User: The target is a DUF134 domain-containing protein from a Euryarchaeota archaeon.

Target sequence: MENMLNRRKGRPPTAKRVTYNYLPREFYVEGAVESVVLDVFELEALRLVDCEGLSLQGAAERMGTSRSTVWRLLRRGRRKLADAVVHGKRIVLKGR

Starting minibinder: MSKEERRKDLREDVEELYEDIKALAKAAKEATTKEQRKILKELAKPVIRQLDELEKQVKEDPELSDLLKYVKDSRKIFKEVFENQ

A model of the two together, with the target as the first chain:
Amino acid sequence: MENMLNRRKGRPPTAKRVTYNYLPREFYVEGAVESVVLDVFELEALRLVDCEGLSLQGAAERMGTSRSTVWRLLRRGRRKLADAVVHGKRIVLKGR
Amino acid sequence: MSKEERRKDLREDVEELYEDIKALAKAAKEATTKEQRKILKELAKPVIRQLDELEKQVKEDPELSDLLKYVKDSRKIFKEVFENQ
């Protein structure tokens, strides 16, 4: 199923902006042996849309990118968080 | 964006959000603590909110009326899995 998410590929990546300053952090679960790396752009999409309630278009404008890029980041971030919660994985925040 | 391209995107978006709700529901059933289920519910709320927004656009286009079932089923899943506490 995740491979079918690539049906929307064919558009070049657009530039992205993150205006919030995220420090590199890890969120541990005791006994975790695996990690999920949450990209700063995925986290920004989650913050703007899921935490602050912006529309995809509004978040795209804030991030200086396309709606479809925000959509992809958002879905990826959500899957990573769910995976970490269910399987007891640590979450590593990574900027680049 | 062309009308046909917009329809294709909208169909894909609704179907993908439906798959996301099912995946979150499955994860919630596998969760062993209330805290895990609560976090998963918070992840599912914006998925439903986005489906509600897309529903408005789906209703404007008769060629997309089949997608209304995905929206209805997603709400049913959310109610059954996350609101029955």

Model: All structures and outcomes here are model predictions, with no experimental test behind them.

User: The first round puts E15L, Q36K and Q50K into the binder. What happens?

Model: Binder Q36 rests against target V85 and hydrogen-bonds to its backbone, Q50 hydrogen-bonds to target R78, and E15 has no consistent partner. The set is computed to be strongly unfavorable, so the starting design remains the baseline. No reliable binding pose emerges. Lysine at 50 may repel target R78, though its effect is not isolated.

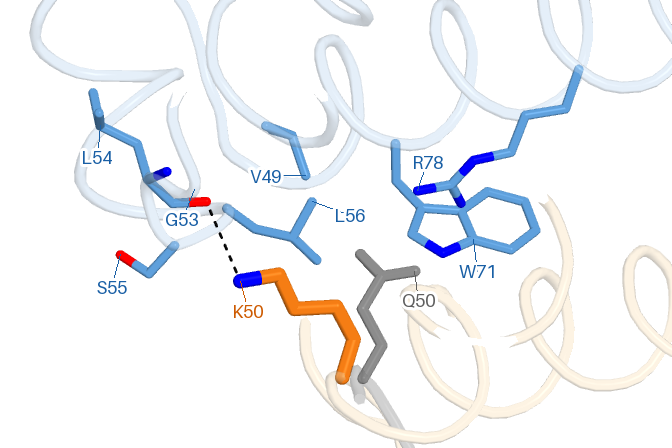
Binder Q50K, with the old side chain gray and the new one orange, is shown with target V49, W71 and R78 in blue. In every panel, a dashed line is a polar contact in that particular model; a bond that most other predictions lack is treated as absent in the text.

User: What about Q50K with K8E instead?

Model: Binder K8 has no lasting contact, unlike Q50 with its bond to target R78. This pair is also computed to be very unfavorable, and its placement is uncertain. The shared lysine adds to the suspicion of charge repulsion.

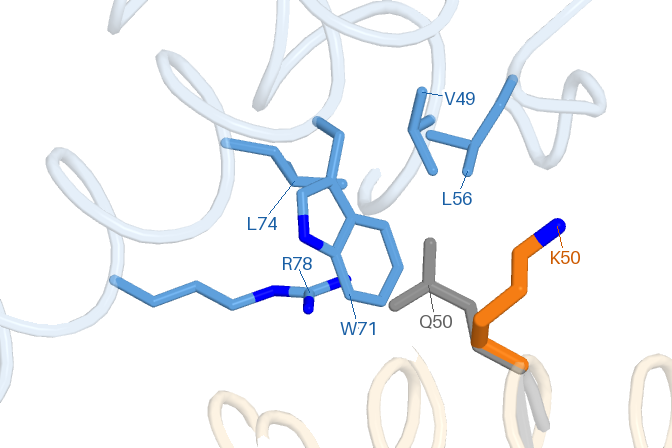
Q50K is laid onto the baseline pose with target V49, L56 and R78.

User: How do E12L and P46H fare?

Model: Binder P46, in helix 2, lies against target D50, while E12 has no regular partner. The result is computed to be sharply unfavorable. No dependable complex is predicted; perhaps histidine is too large for the space proline occupies.

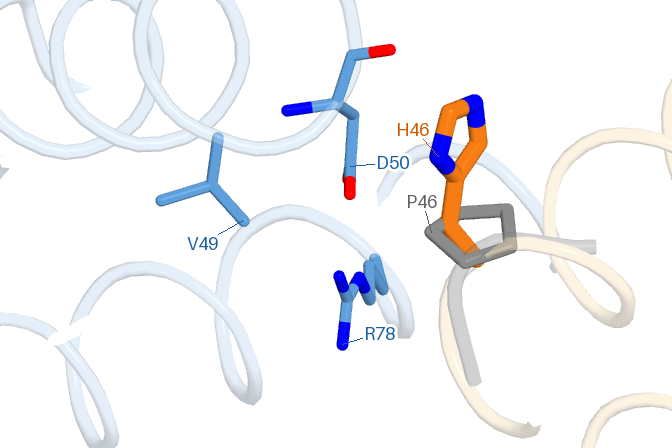
P46H appears with target V49, D50 and R78.

User: And D13V, E19L and Q50I?

Model: Binder D13 forms a salt bridge with target R67, Q50 bonds to target R78, and E19 makes no stable contact. Together the mutations are computed to be unfavorable. The pose is unresolved, but hydrophobic side chains cannot reproduce either polar link, which may matter here.

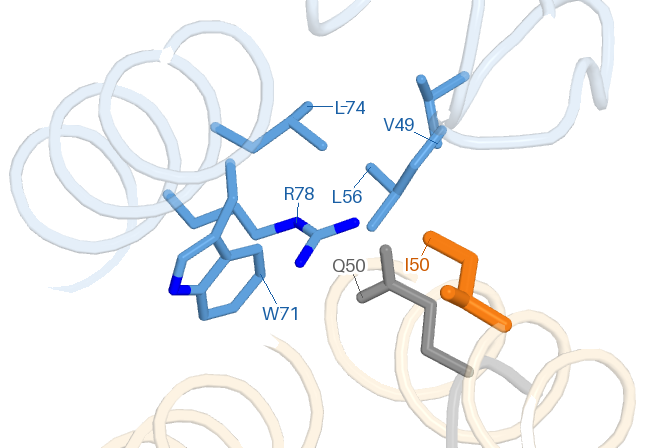
Q50I is drawn with target V49, L74 and R78.

User: What comes of L17W, P46V and V47L?

Model: The original residues lean on target W71, D50 and R78, respectively. Replacing them is computed to be highly unfavorable, with no trustworthy pose. Extra bulk at binder positions 17 and 47 could crowd the interface.

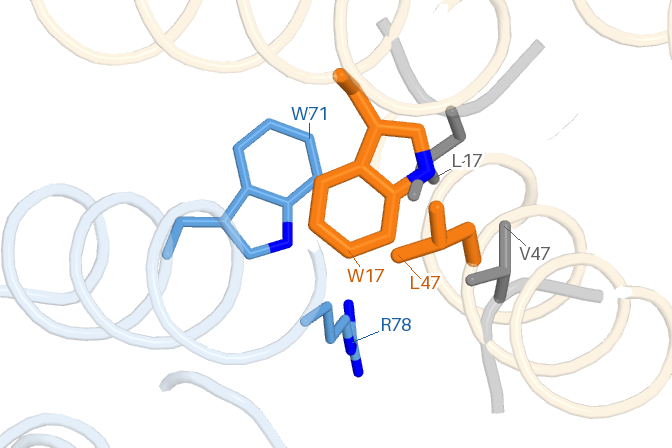
L17W and V47L are shown with target W71 and R78.

User: Suppose the mutations are D13L, E16I and L24M.

Model: Binder D13 and E16 form salt bridges with target R67 and R75, respectively, and both contact target W71. Binder L24 grazes target A82. This combination is computed to be unfavorable. Its contacts cannot be assigned, though losing two acids at once plausibly weakens the match to an arginine-rich surface.

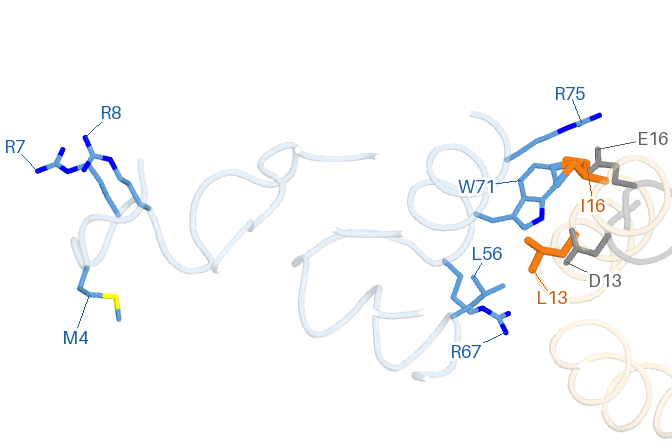
E16I and D13L appear with target R67, W71 and R75.

User: What do E12P and L17F do?

Model: Binder L17 sits against target W71, and E12 has no firm contact. The pair is computed to be unfavorable and leaves the pose in doubt. Proline may disrupt helix 1, or phenylalanine may fit poorly beside the tryptophan.

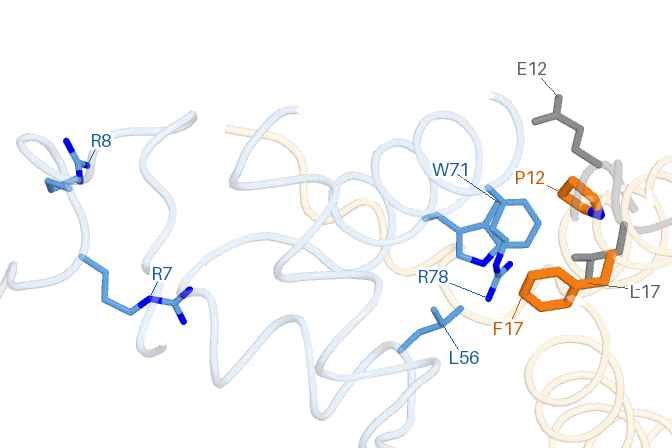
L17F and E12P are drawn with target L56, W71 and R78.

User: How about E12Y, L17V and V47L?

Model: Binder L17 and V47 meet target W71 and R78, respectively, while E12 lacks a partner. By a wide margin, the change is computed to be unfavorable, and no clear pose results. Both smaller and larger replacements at 17 accompany losses, suggesting that leucine's shape matters, although other mutations are always present.

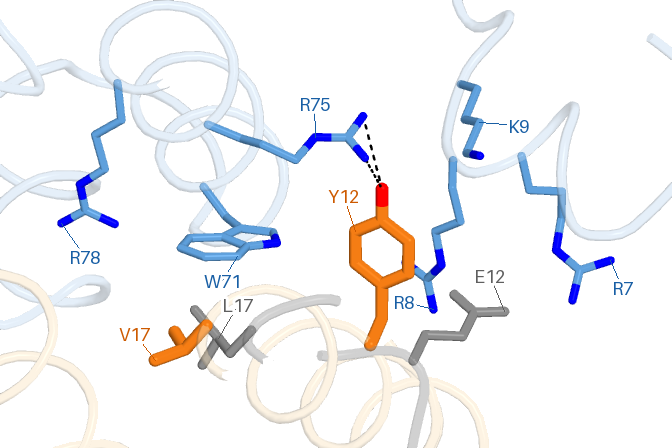
E12Y and L17V are shown with target W71, R75 and R78.

User: What follows from D20E and R49Y?

Model: Binder D20 makes a salt bridge to target R75, and binder R49 brushes target V49 and D50. The round is computed to be unfavorable, without a reliable complex. Glutamate keeps the charge, so its extra length or the new tyrosine may be responsible.

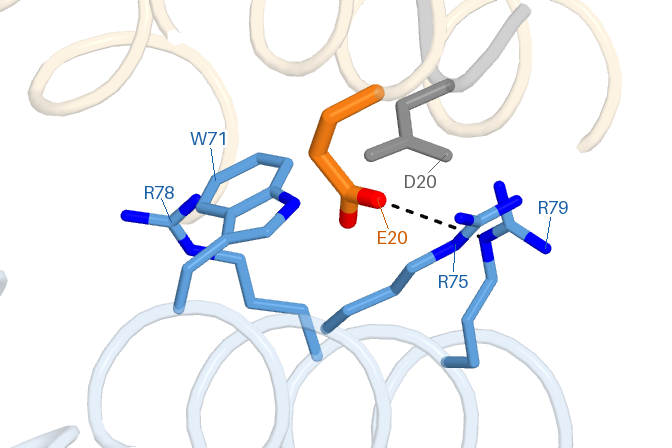
D20E appears with target R75, R78 and R79.

User: And E19Q with E30R?

Model: Binder E30 skims target V86 and H87, while E19 has no settled contact. These mutations are computed to be unfavorable. No contacts can be trusted to explain this, but a more positive helix 1 may suit the basic site less well.

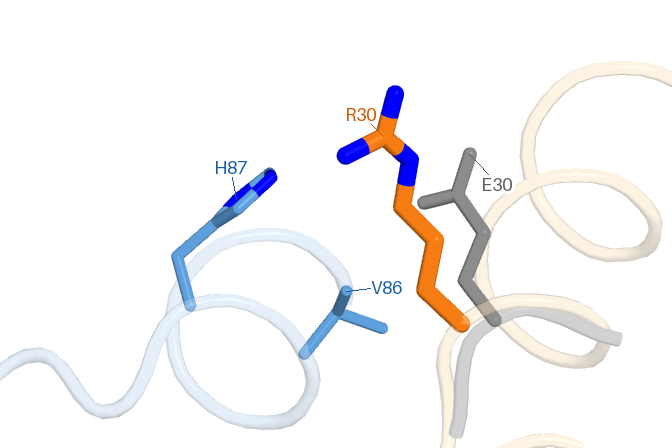
E30R is drawn with target V86 and H87.

User: What is the effect of E5Y and L17Y?

Model: Binder E5 has no persistent contact, and L17 rests on target W71. The two tyrosines are computed to be unfavorable, with the binder's placement unclear. That again fits a preference for leucine at 17, without proving it.

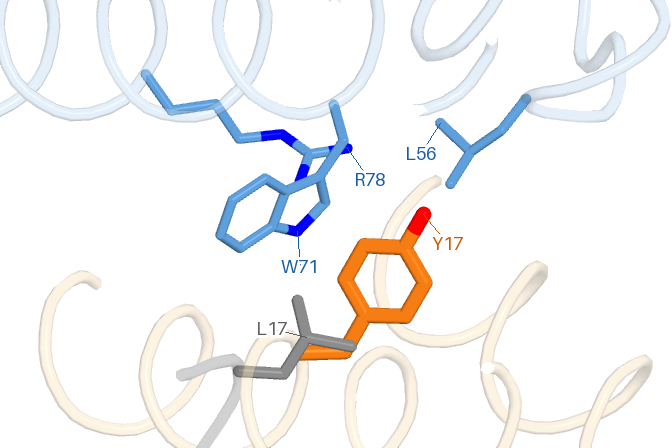
L17Y is shown with target L56, W71 and R78.

User: How do K8E, E16A and A23L compare?

Model: Binder E16 hydrogen-bonds to target W71 and forms a salt bridge with target R75; K8 and A23 have no regular partners. The trio is computed to be favorable and becomes the baseline. Binder A16 now nestles against target W71, L23 reaches target R79, and E8 stays unengaged. Nonpolar packing against the tryptophan ring and the arginine's carbon chain may outweigh the lost polar links, but no single mutation can take the credit.

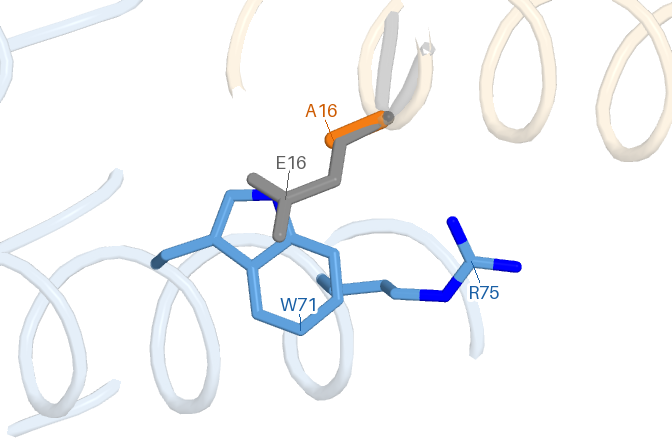
E16A appears with target W71 and R75, with the old binder laid onto the new pose.

User: From that baseline, what about E12A and Q36K?

Model: Binder E12 only grazes target W71, while Q36 contacts target V85 and bonds to its backbone. The pair is computed to be unfavorable and is not kept. With no convincing pose, loss of that backbone bond is only a possible cause.

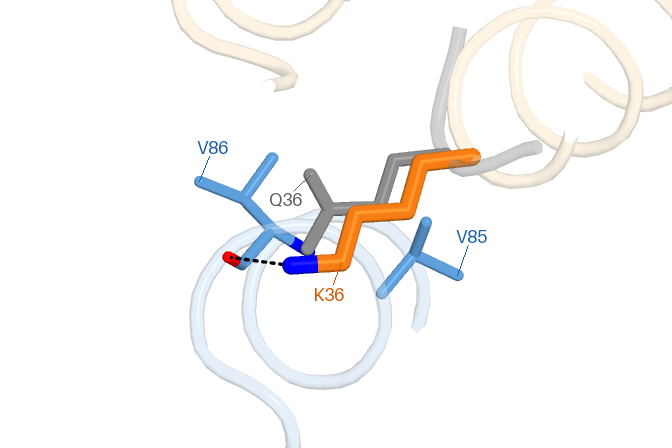
Q36K is drawn with target V85 and V86.

User: What happens with D9R, L43T and V47I?

Model: Binder D9 lightly touches target R67, L43 lies on target L81, and V47 meets target R78. This set is computed to be strongly unfavorable, and the pose is undetermined. The new arginine could repel target R67, while threonine offers less hydrophobic surface than leucine.

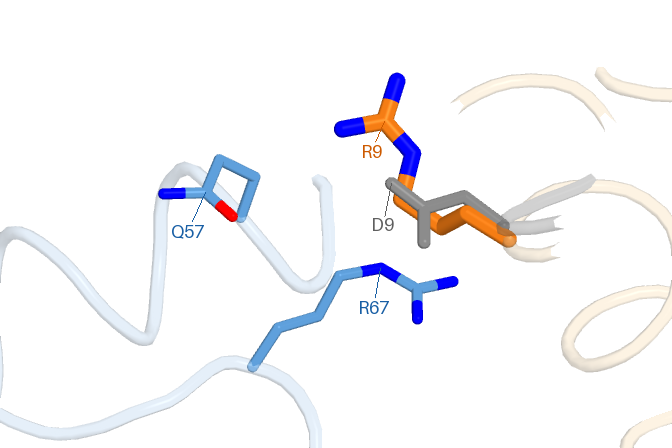
D9R is laid onto the baseline pose with target Q57 and R67.

User: And E12A with L24Y?

Model: Both original residues make marginal contact, binder E12 with target W71 and L24 with target A82. The change is computed to be strongly favorable, and both mutations join the baseline. Binder Y24 lies against target R78 and A82, while A12 has no lasting contact. Binder L23 also gains packing with target R78, and binder Q50 a hydrogen bond to target D50. The tyrosine ring probably fills space that leucine leaves open, though its contribution is not separated from E12A.

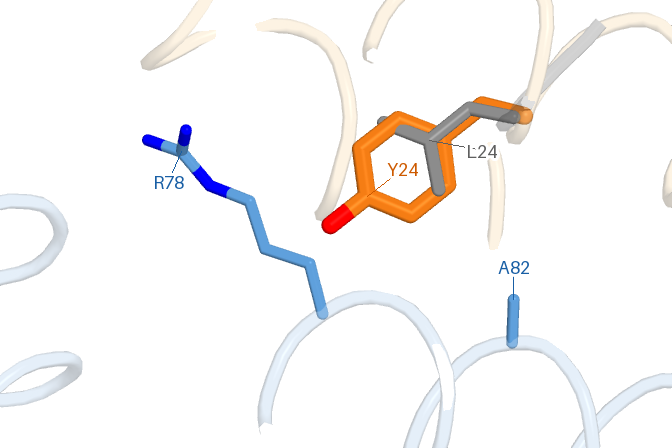
L24Y is shown with target R78 and A82.

User: What do D9N and K76R do?

Model: Binder D9 brushes target R67, and K76, in helix 3, has no consistent target partner. The effect is computed to be about neutral, so the baseline stands. Binder N9 packs against target R67 and hydrogen-bonds to it through both backbone and side chain, and binder D20 gains packing with target R78. These added contacts do not explain the flat result.

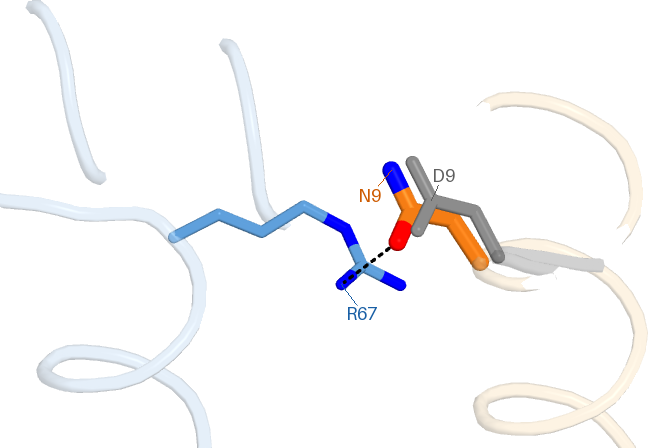
D9N appears with target R67.

User: What if D9N comes with Q36K?

Model: Binder D9 has only its faint contact with target R67, while Q36 now rests on target V85 and V86 and bonds to both backbones. This too is computed to be roughly neutral, and neither mutation is kept. Binder N9 just grazes target R67; K36 retains packing with target V85 and the bond to target V86. Lysine therefore seems tolerable here, which cautions against blaming it for the earlier losses.

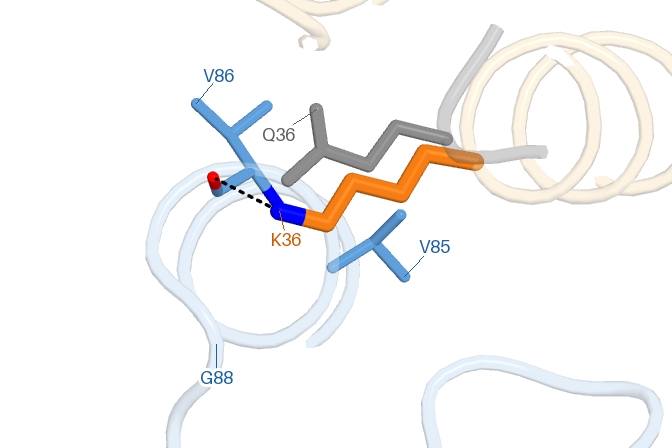
Q36K is drawn with target V85, V86 and G88.

User: And D9N with D20G?

Model: Binder D9 skims target R67, and D20 forms salt bridges with target R75 and R78. The pair is computed to be favorable and becomes the baseline. The pose shifts: binder N9 meets target Q57 and hydrogen-bonds to target R67, while G20 hardly reaches target R78. Binder E8 gains a backbone hydrogen bond to target R67, and A12 settles against target R67 and W71. Binder D13 loses its salt bridge, and binder P46 and Q50 lose their links to target D50. Since D9N brings no gain in its other pairings, glycine may be making room for the shift, although the two could act together.

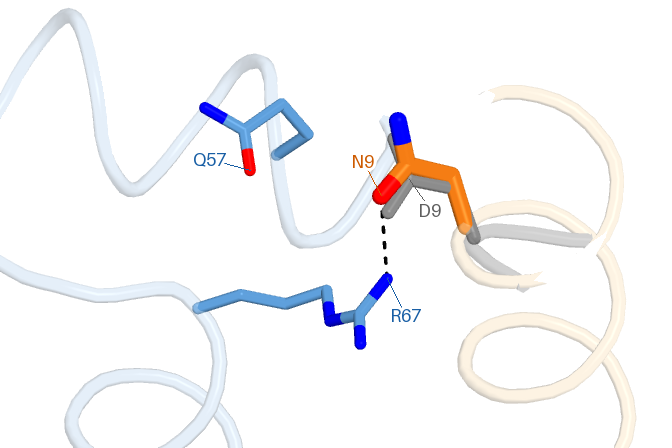
D9N is shown with target Q57 and R67, with the old binder laid onto the new pose.

User: Which design is best overall?

Model: The one carrying K8E, D9N, E12A, E16A, D20G, A23L and L24Y. It is computed to be far more favorable than the start, with a confidently predicted interface.

Final sequence: MSKEERRENLRADVEALYEGIKLYAKAAKEATTKEQRKILKELAKPVIRQLDELEKQVKEDPELSDLLKYVKDSRKIFKEVFENQ

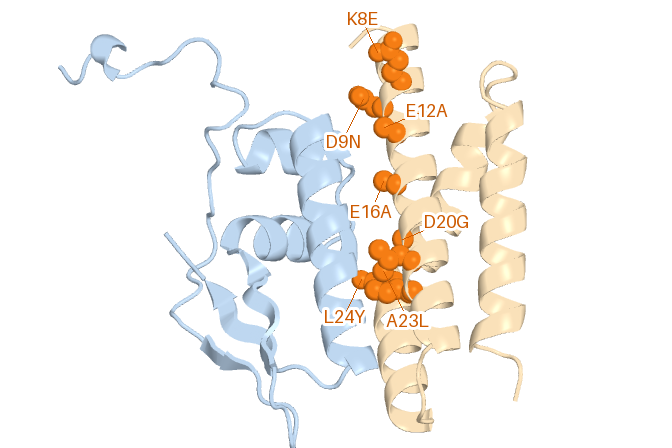
The whole final complex shows the target in pale blue and the binder in pale orange, with side chains that differ from the start as orange spheres.

User: What does this target want from a binder?

Model: Along binder helix 1, the predictions favor small side chains near target W71 and R78, with alanine at 12 and 16 and glycine at 20. Larger ones follow, leucine at 23 and tyrosine at 24, covering target R78, R79 and A82. Polar residues supply specific links: binder N9 to target R67, D13 to the backbone of target L56, and E19 to target W71 and R75.

On helix 2, they favor keeping hydrophobic I39, L40 and L43 against target L81, A82 and V85. Glutamines flank that patch, binder Q36 bonding to the backbone of target V85 and V86, and Q50 to that of target V49.

They argue against positive charge at binder positions 9 and 50, proline within helix 1, hydrophobic replacements for D13 or Q50, and changes to L17, P46 or V47. These cautions are inferences from grouped mutations. Not every salt bridge needs preserving, since the best predicted design gives up several while gaining packing.